Fitting a nanobody to a loop, a strand and the helices beside them

A glycine sat at the centre of the site, in a loop leading into an exposed strand and bordered by helices. The target was a putative nucleic acid-binding protein from Verrucomicrobiota, possibly a single domain of it, and the binder was a nanobody. All structures and binding effects described here were computed and would need confirming by experiment.

Target sequence: MINGLLVDSSFYIDRLRQGRDPLHDLAALSEDWEILTCGVIMVEVCRGFREAKARDRFHEAFSTMIILPTTPKLWQKVMELAWHMDRQGKPMQVTDLTIAASALAVNACLLTKDSDFSRVPGLQILTDLPQ

Starting nanobody: QVQLVESGGGSVQAGGSLRLSCAASGYTFEYGLIAWFRQAPGKGDERVAVIQTFFGVTNYADSVKGRFTISQDNAKNTVYLQMNSLKPEDTALYYCASAETVINGKADYNWGQGTQVTVSS

The predicted pose of the binder on its target:
């Protein structure tokens, strides 16, 4: 069974800050993993580049991935999740809730360096690349 | 504190069916991961079914796929395990567990006490 891996912005940013190429690291993953992205992640990563050439390289890479859609039905689930998280005293940014809901909707693992995602019930988290 | 109470176990002949229930107090099943485990004599624990309740996404062990169905009733704060086409090999102590999040394949489960299922040939 192929496993979905939704790669959070924090993983990309963390690797880039280390002087490493996250696209190269992801290309080395075994065939058991399907790399996923979504619009929020694409925007968050690409907006951080100072140079258009680097931005365009990442935009092109994202365009080759499976891009999970943010449908009206997903937004309804994000609204429900946000309301629930607020009532638990664990508020999260809408962008992070959208990323979490996207992973939950397709039973994907979320690869992230942001520990705030551990607050989300039912989420499967990896803190570094799977072997 | 979170308490999980299983029910619906018992004895049944091979080919029969049982429905197990897991009712929670101090925890709302609607937002989480709930799993059914079983411990057979001479074997370790086996996770037989999992439901991620927010989207209703389910997973099953190969040994029970097609025969067992996990489901939820949020109004009763209860998760069910429908077990069909039972085999003597399904004889075990069945218990439910709940977790909020799984990190690097690890979860801190809250465990129920279990309900015995015995399948005779």
């Amino acid at each position: 069974m192929i496993n979905g891996l939704l790669v959070d912005s924090s993983f990309y940013i963390d690797r880039l800050r280390q002087g490493r190429d996250p696209l190269h690291d992801l290309a080395a993953l075994s065939e058991d993993w399907e790399i996923l992205t979504c619009g929020v992640i694409m925007v968050e990563v690409c907006r951080g580049f100072r140079e258009a050439k680097a931005r365009d390289r990442f935009h092109e890479a994202f365009s080759t991935m499976i891009i999970l859609p943010t449908t009206p039905k997903l937004w309804q689930k994000v609204m429900e999740l946000a309301w629930h998280m607020d009532r638990q005293g664990k508020p999260m940014q809408v962008t992070d809730l959208t990323i979490a809901a996207s992973a939950l909707a397709v039973n994907a693992c979320l690869l992230t360096k942001d520990s705030d995602f551990s607050r989300v019930p039912g989420l499967q988290i990896l803190t570094d690349l799977p072997q | 504190q979170v308490q999980l109470v299983e029910s619906g176990g018992g004895s049944v002949q091979a080919g029969g069916s049982l429905r197990l229930s897991c009712a929670a107090s101090g925890y709302t099943f609607e937002y989480g991961l709930i799993a059914w485990f079983r411990q057979a004599p001479g074997k370790g624990d086996e996770r037989v079914a999992v439901i991620q309740t927010f989207f209703g996404v389910t997973n099953y062990a190969d040994s029970v796929k097609g025969r067992f169905t996990i489901s939820q009733d949020n109004a009763k704060n209860t998760v069910y395990l429908q077990m069909n086409s039972l085999k003597p090999e399904d004889t075990a102590l069945y218990y439910c567990a709940s977790a909020e999040t799984v990190i690097n394949g690890k979860a801190d489960y809250n465990w129920g006490q279990g309900t015995q299922v015995t399948v005779s040939s």

Residues are numbered sequentially along each chain, without an antibody numbering scheme. Initially, the binder's CDR3 loop paired backbone to backbone with target Gly122, Leu123 and Ile125. Phe54 and Phe55 of CDR2 lay against the helices, and Tyr31 of CDR1 touched target His84 and Pro121. Every change was made in the binder and judged against the baseline, the best design up to that point.

The p.Tyr31Ile, p.Leu33Tyr, p.Glu100Asp mutant was expected to bind less avidly than the starting design. It removed the ring beside target His84 and Pro121 and altered two residues touching Gly122. No reliable pose emerged, and no single change could be blamed.

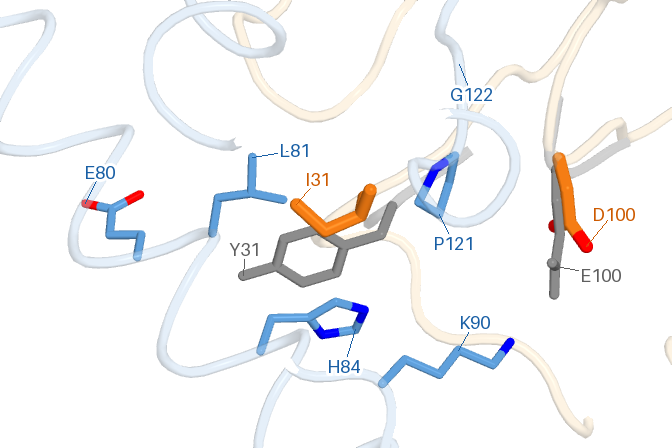
The p.Glu100Asp and p.Tyr31Ile changes near target His84, Pro121 and Gly122, with old side chains gray, new ones orange and target residues blue. In every panel, a dashed line is a polar contact in that particular model; the discussion ignores those that don't recur across predictions.

Combining p.Tyr31Arg, p.Leu33Phe and p.Ile103Val was, by prediction, a loss for binding. The original residues had rested against target His84 and Pro121, Gly122, and Ile125, respectively. The variant could not be placed with confidence, so its new contacts were unknown.

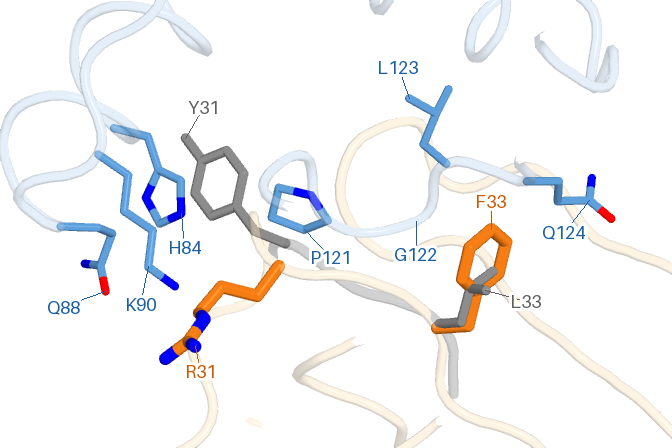
The p.Leu33Phe and p.Tyr31Arg changes, overlaid on the earlier pose near target His84, Pro121 and Gly122.

Next came p.Tyr31Val, p.Thr101Asn and p.Asn104Asp: a better predicted binder. Val31 made no steady contact, though binder Phe29 now reached target His84. Asn101 kept threonine's hydrogen bond to the target's Ser118 backbone, lost that to Val120, and leaned on Leu123 instead of Ser118 and Ile125. Asp104 preserved asparagine's contacts, while binder Gln52 lost its bond to the target's Leu104 backbone. These shifts did not reveal which change helped, and all three entered the baseline.

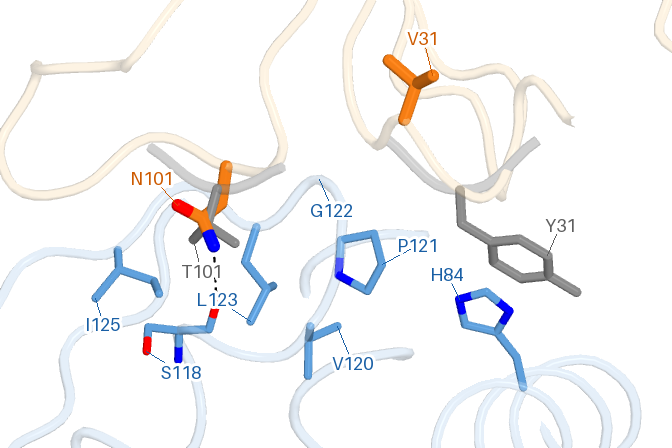
The p.Thr101Asn and p.Tyr31Val changes with target His84, Ser118, Val120 and Leu123.

The p.Phe29Tyr mutant was expected to bind about as well as the baseline. Phenylalanine had touched target His84, whereas tyrosine found no lasting partner. That contact apparently mattered little, and Phe29 stayed.

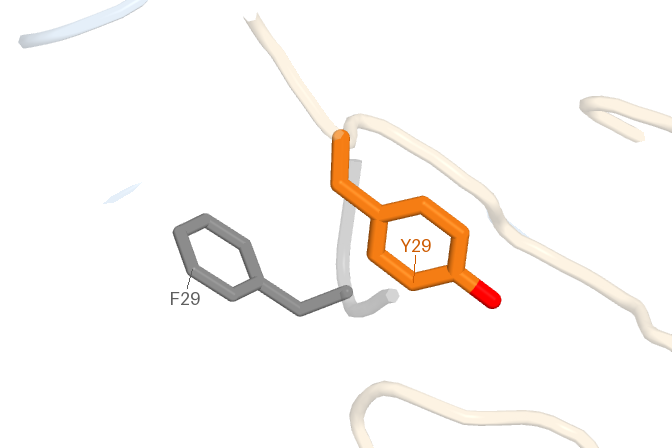
The p.Phe29Tyr change, with no target residue near enough to be drawn.

In the model, p.Phe54Tyr was a large loss for binding. Phe54 had lain against target Lys77, Glu80 and Leu81, with its backbone hydrogen-bonded to Lys77. Tyrosine retained only the Leu81 contact. The added hydroxyl probably fitted poorly against this helix and displaced the ring.

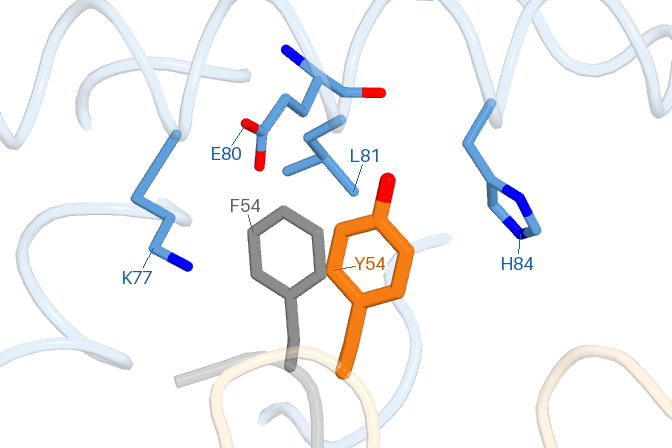
The p.Phe54Tyr change with target Lys77, Glu80 and Leu81.

Then came p.Asp104Ser: a much worse predicted binder. Serine kept the backbone pairing with target Ile125 and a hydrogen bond to Thr127, but lost aspartate's bond to the Thr127 backbone and its snug fit against that residue. It was probably too short to do both jobs.

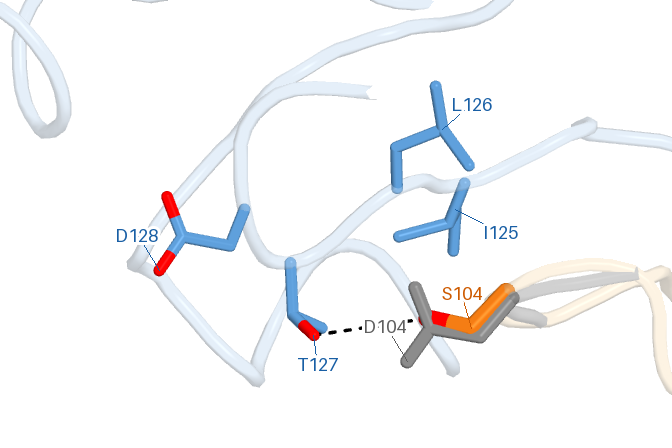
The p.Asp104Ser change with target Ile125 and Thr127.

The p.Glu30Tyr, p.Gly32Met, p.Phe55Asp mutant was expected to bind far less avidly than the baseline, and it gave no dependable pose. Glu30 and Gly32 had only grazed the target, but Phe55 had covered its Leu74, Lys77, Ala101, Leu104 and Ala105. A carboxylate would suit that largely nonpolar patch poorly, although this variant did not isolate its effect.

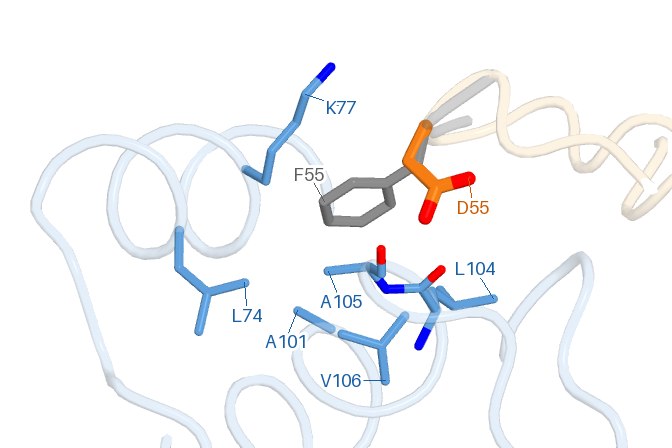
The p.Phe55Asp change, overlaid on the earlier pose near target Leu74, Lys77, Leu104 and Ala105.

On its own, p.Leu33Tyr counted as a loss for predicted binding. Leucine had simply rested on target Gly122. Tyrosine kept that contact, reached Gln124, and hydrogen-bonded to both Gln124 and the Gly122 backbone. The contacts did not explain the decline, a reminder that additional hydrogen bonds need not improve a design.

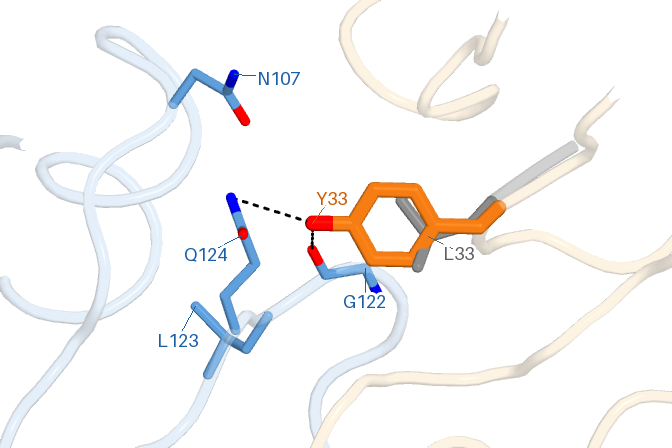
The p.Leu33Tyr change with target Gly122 and Gln124.

Another variant joined p.Gly32Ile, p.Glu100Met and p.Asp104Gly: a far worse binder by computation. No credible pose was found. It added bulk beside target Pro121 and Gly122, swapped a side chain at one end of the backbone pairing, and removed the one holding Thr127 at the other. Their separate costs were unknown.

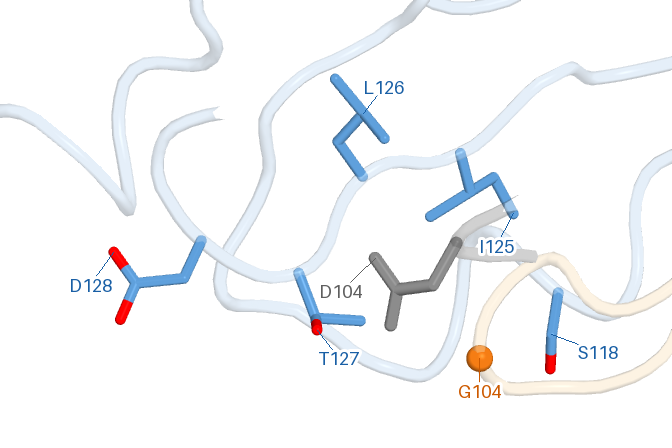
The p.Asp104Gly change, overlaid on the earlier pose near target Ile125 and Thr127.

The p.Glu100Leu mutant was expected to bind more avidly than the baseline. Glutamate had offered only a backbone hydrogen bond to target Gly122. Leucine kept it and settled against Arg119 and Pro121, while binder Asn101 gained a bond to the Val120 backbone. The proline ring and the hydrocarbon part of arginine plausibly made a good seat for a nonpolar side chain. Leu100 was carried forward.

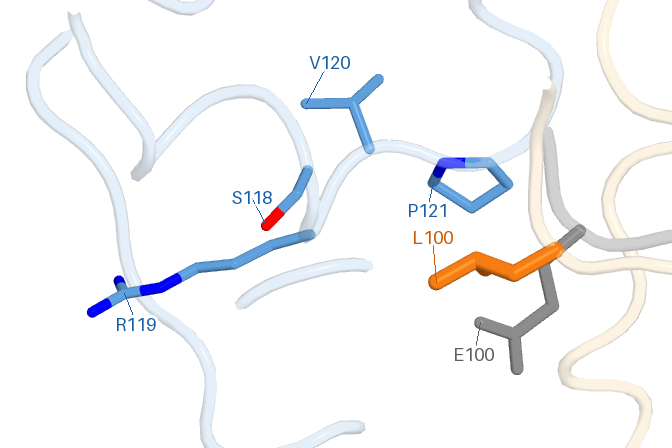
The p.Glu100Leu change with target Arg119 and Pro121.

Together, p.Glu30Lys, p.Gly32Leu and p.Asn101Ser were a large predicted loss for binding. Glu30 had touched target Gln88, Gly32 had brushed Pro121 and Gly122, and Asn101 had bonded to the loop's backbone. The variant's pose was too uncertain to show which disturbance mattered.

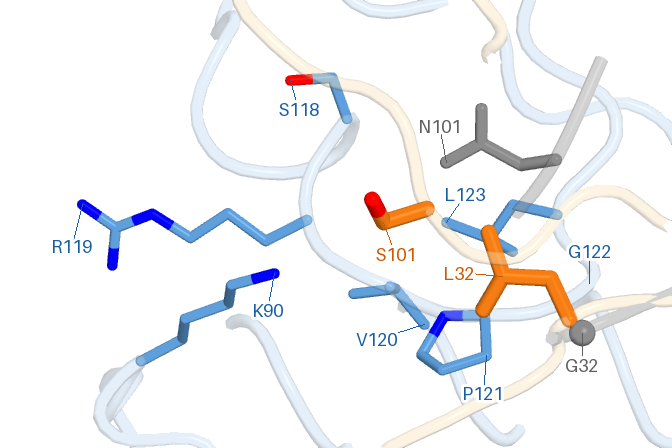
The p.Asn101Ser and p.Gly32Leu changes, overlaid on the earlier pose near target Ser118, Val120, Pro121 and Gly122.

The reversion p.Asp104Asn followed: a worse predicted binder. Both residues made the same contacts with target Ile125 and Thr127, so these gave no explanation. A charged carboxylate may accept hydrogen bonds more strongly than an amide, and p.Asn104Asp may thus have contributed to the earlier three-change gain.

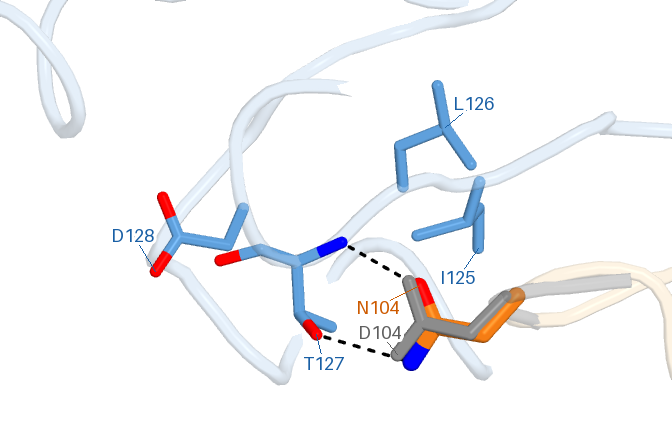
The p.Asp104Asn change with target Ile125 and Thr127.

The p.Gly32His mutant was expected to bind far less avidly than the baseline. Glycine had skimmed target Pro121 and Gly122, and histidine made no stable contact. Methionine, isoleucine and leucine here had also appeared only in much poorer variants. The position probably lacked room for a bulky side chain or needed glycine's backbone flexibility.

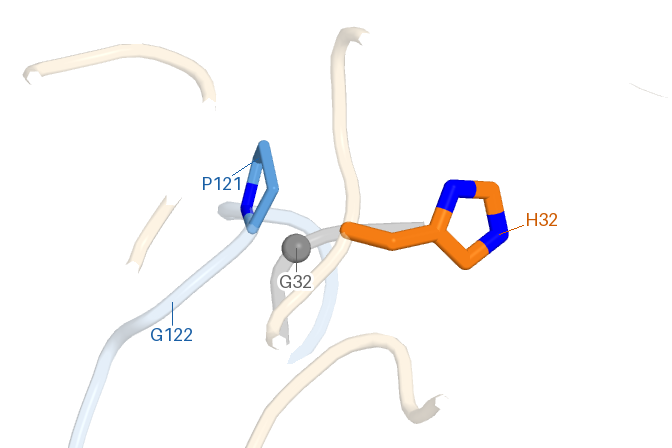
The p.Gly32His change with target Pro121 and Gly122.

Taken alone, p.Asn101Ser was a computed loss for binding. Asparagine had bonded to the backbones of target Ser118 and Val120 and nestled against Gly122 and Leu123. Serine kept only the Ser118 bond, presumably for lack of reach. A new contact between binder Phe54 and target His84 did not compensate.

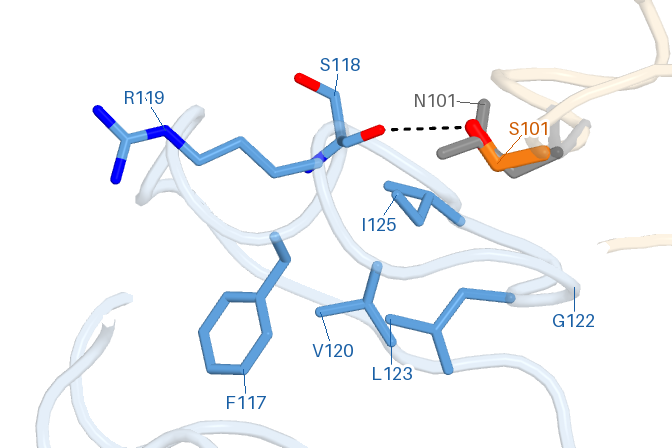
The p.Asn101Ser change with target Ser118, Val120, Gly122 and Leu123.

Then came p.Val31Phe: a better predicted binder. Valine had scarcely reached target Pro121, whereas phenylalanine lay against both His84 and Pro121, as the original tyrosine had. An aromatic ring seemed well sized to bridge them. Binder Phe54 regained its backbone bond to target Lys77, although Phe55 lost touch with Ala101. Phe31 joined the baseline.

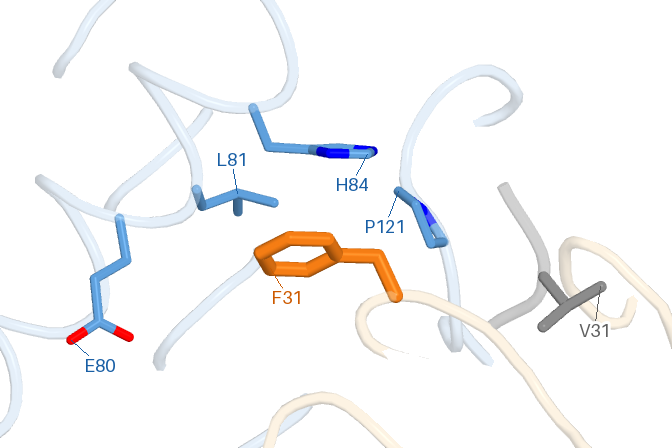
The p.Val31Phe change with target His84 and Pro121.

The p.Gln52Asn mutant was expected to bind far less avidly than the baseline. Glutamine had spanned target Leu104 and Gly122. With asparagine, the pose shifted, the new residue bonded to the backbone of target Ser63, and binder Leu33 and Asn101 both lost contact with Gly122. The shorter side chain may have been unable to bridge helix and loop.

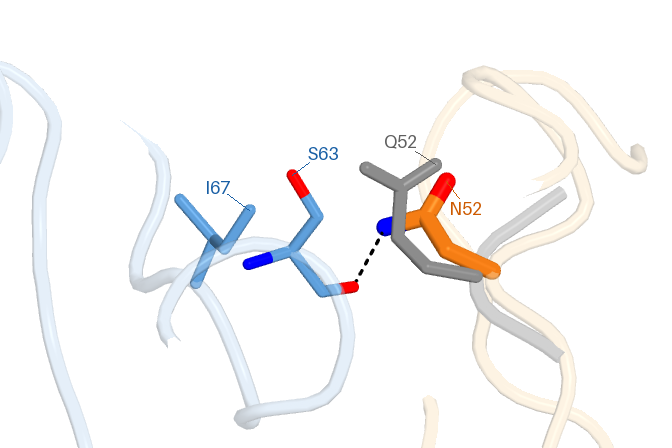
The p.Gln52Asn change, with the old binder overlaid on the new pose near target Ser63 and Ile67.

The best design overall carried p.Tyr31Phe, p.Glu100Leu, p.Thr101Asn and p.Asn104Asp. It was predicted to bind far better than the starting nanobody, with a confidently modelled interface.

Final nanobody: QVQLVESGGGSVQAGGSLRLSCAASGYTFEFGLIAWFRQAPGKGDERVAVIQTFFGVTNYADSVKGRFTISQDNAKNTVYLQMNSLKPEDTALYYCASALNVIDGKADYNWGQGTQVTVSS

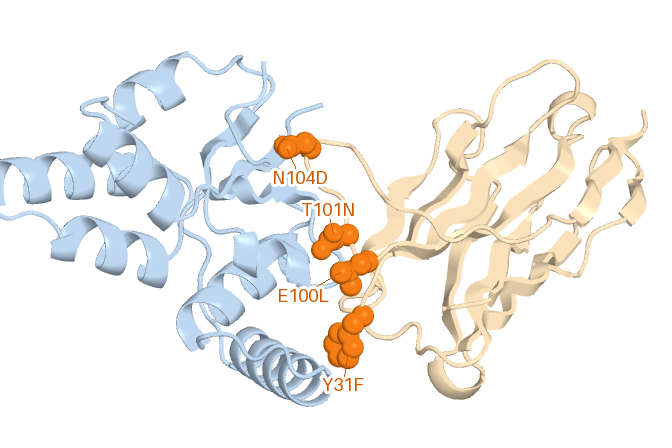
The whole final complex, with the target pale blue, the binder pale orange and the side chains that differ from the start as orange spheres.

Along the target's loop and strand, the predictions favored backbone pairing through binder positions 100, 102 and 104. They preferred nonpolar leucine at 100 against Arg119 and Pro121, asparagine at 101 reaching the Ser118 and Val120 backbones, and aspartate at 104 holding Thr127. Toward the helices, they favored phenylalanine at 31 between His84 and Pro121, phenylalanine at 54 against Lys77, Glu80 and Leu81, and full-length glutamine at 52. Phe55 covered a largely nonpolar patch, though it was never tested alone. The changes to avoid, by these predictions, were bulk in place of Gly32, tyrosine at 33 or 54, shorter side chains at 52, 101 or 104, and loss of the charge at 104.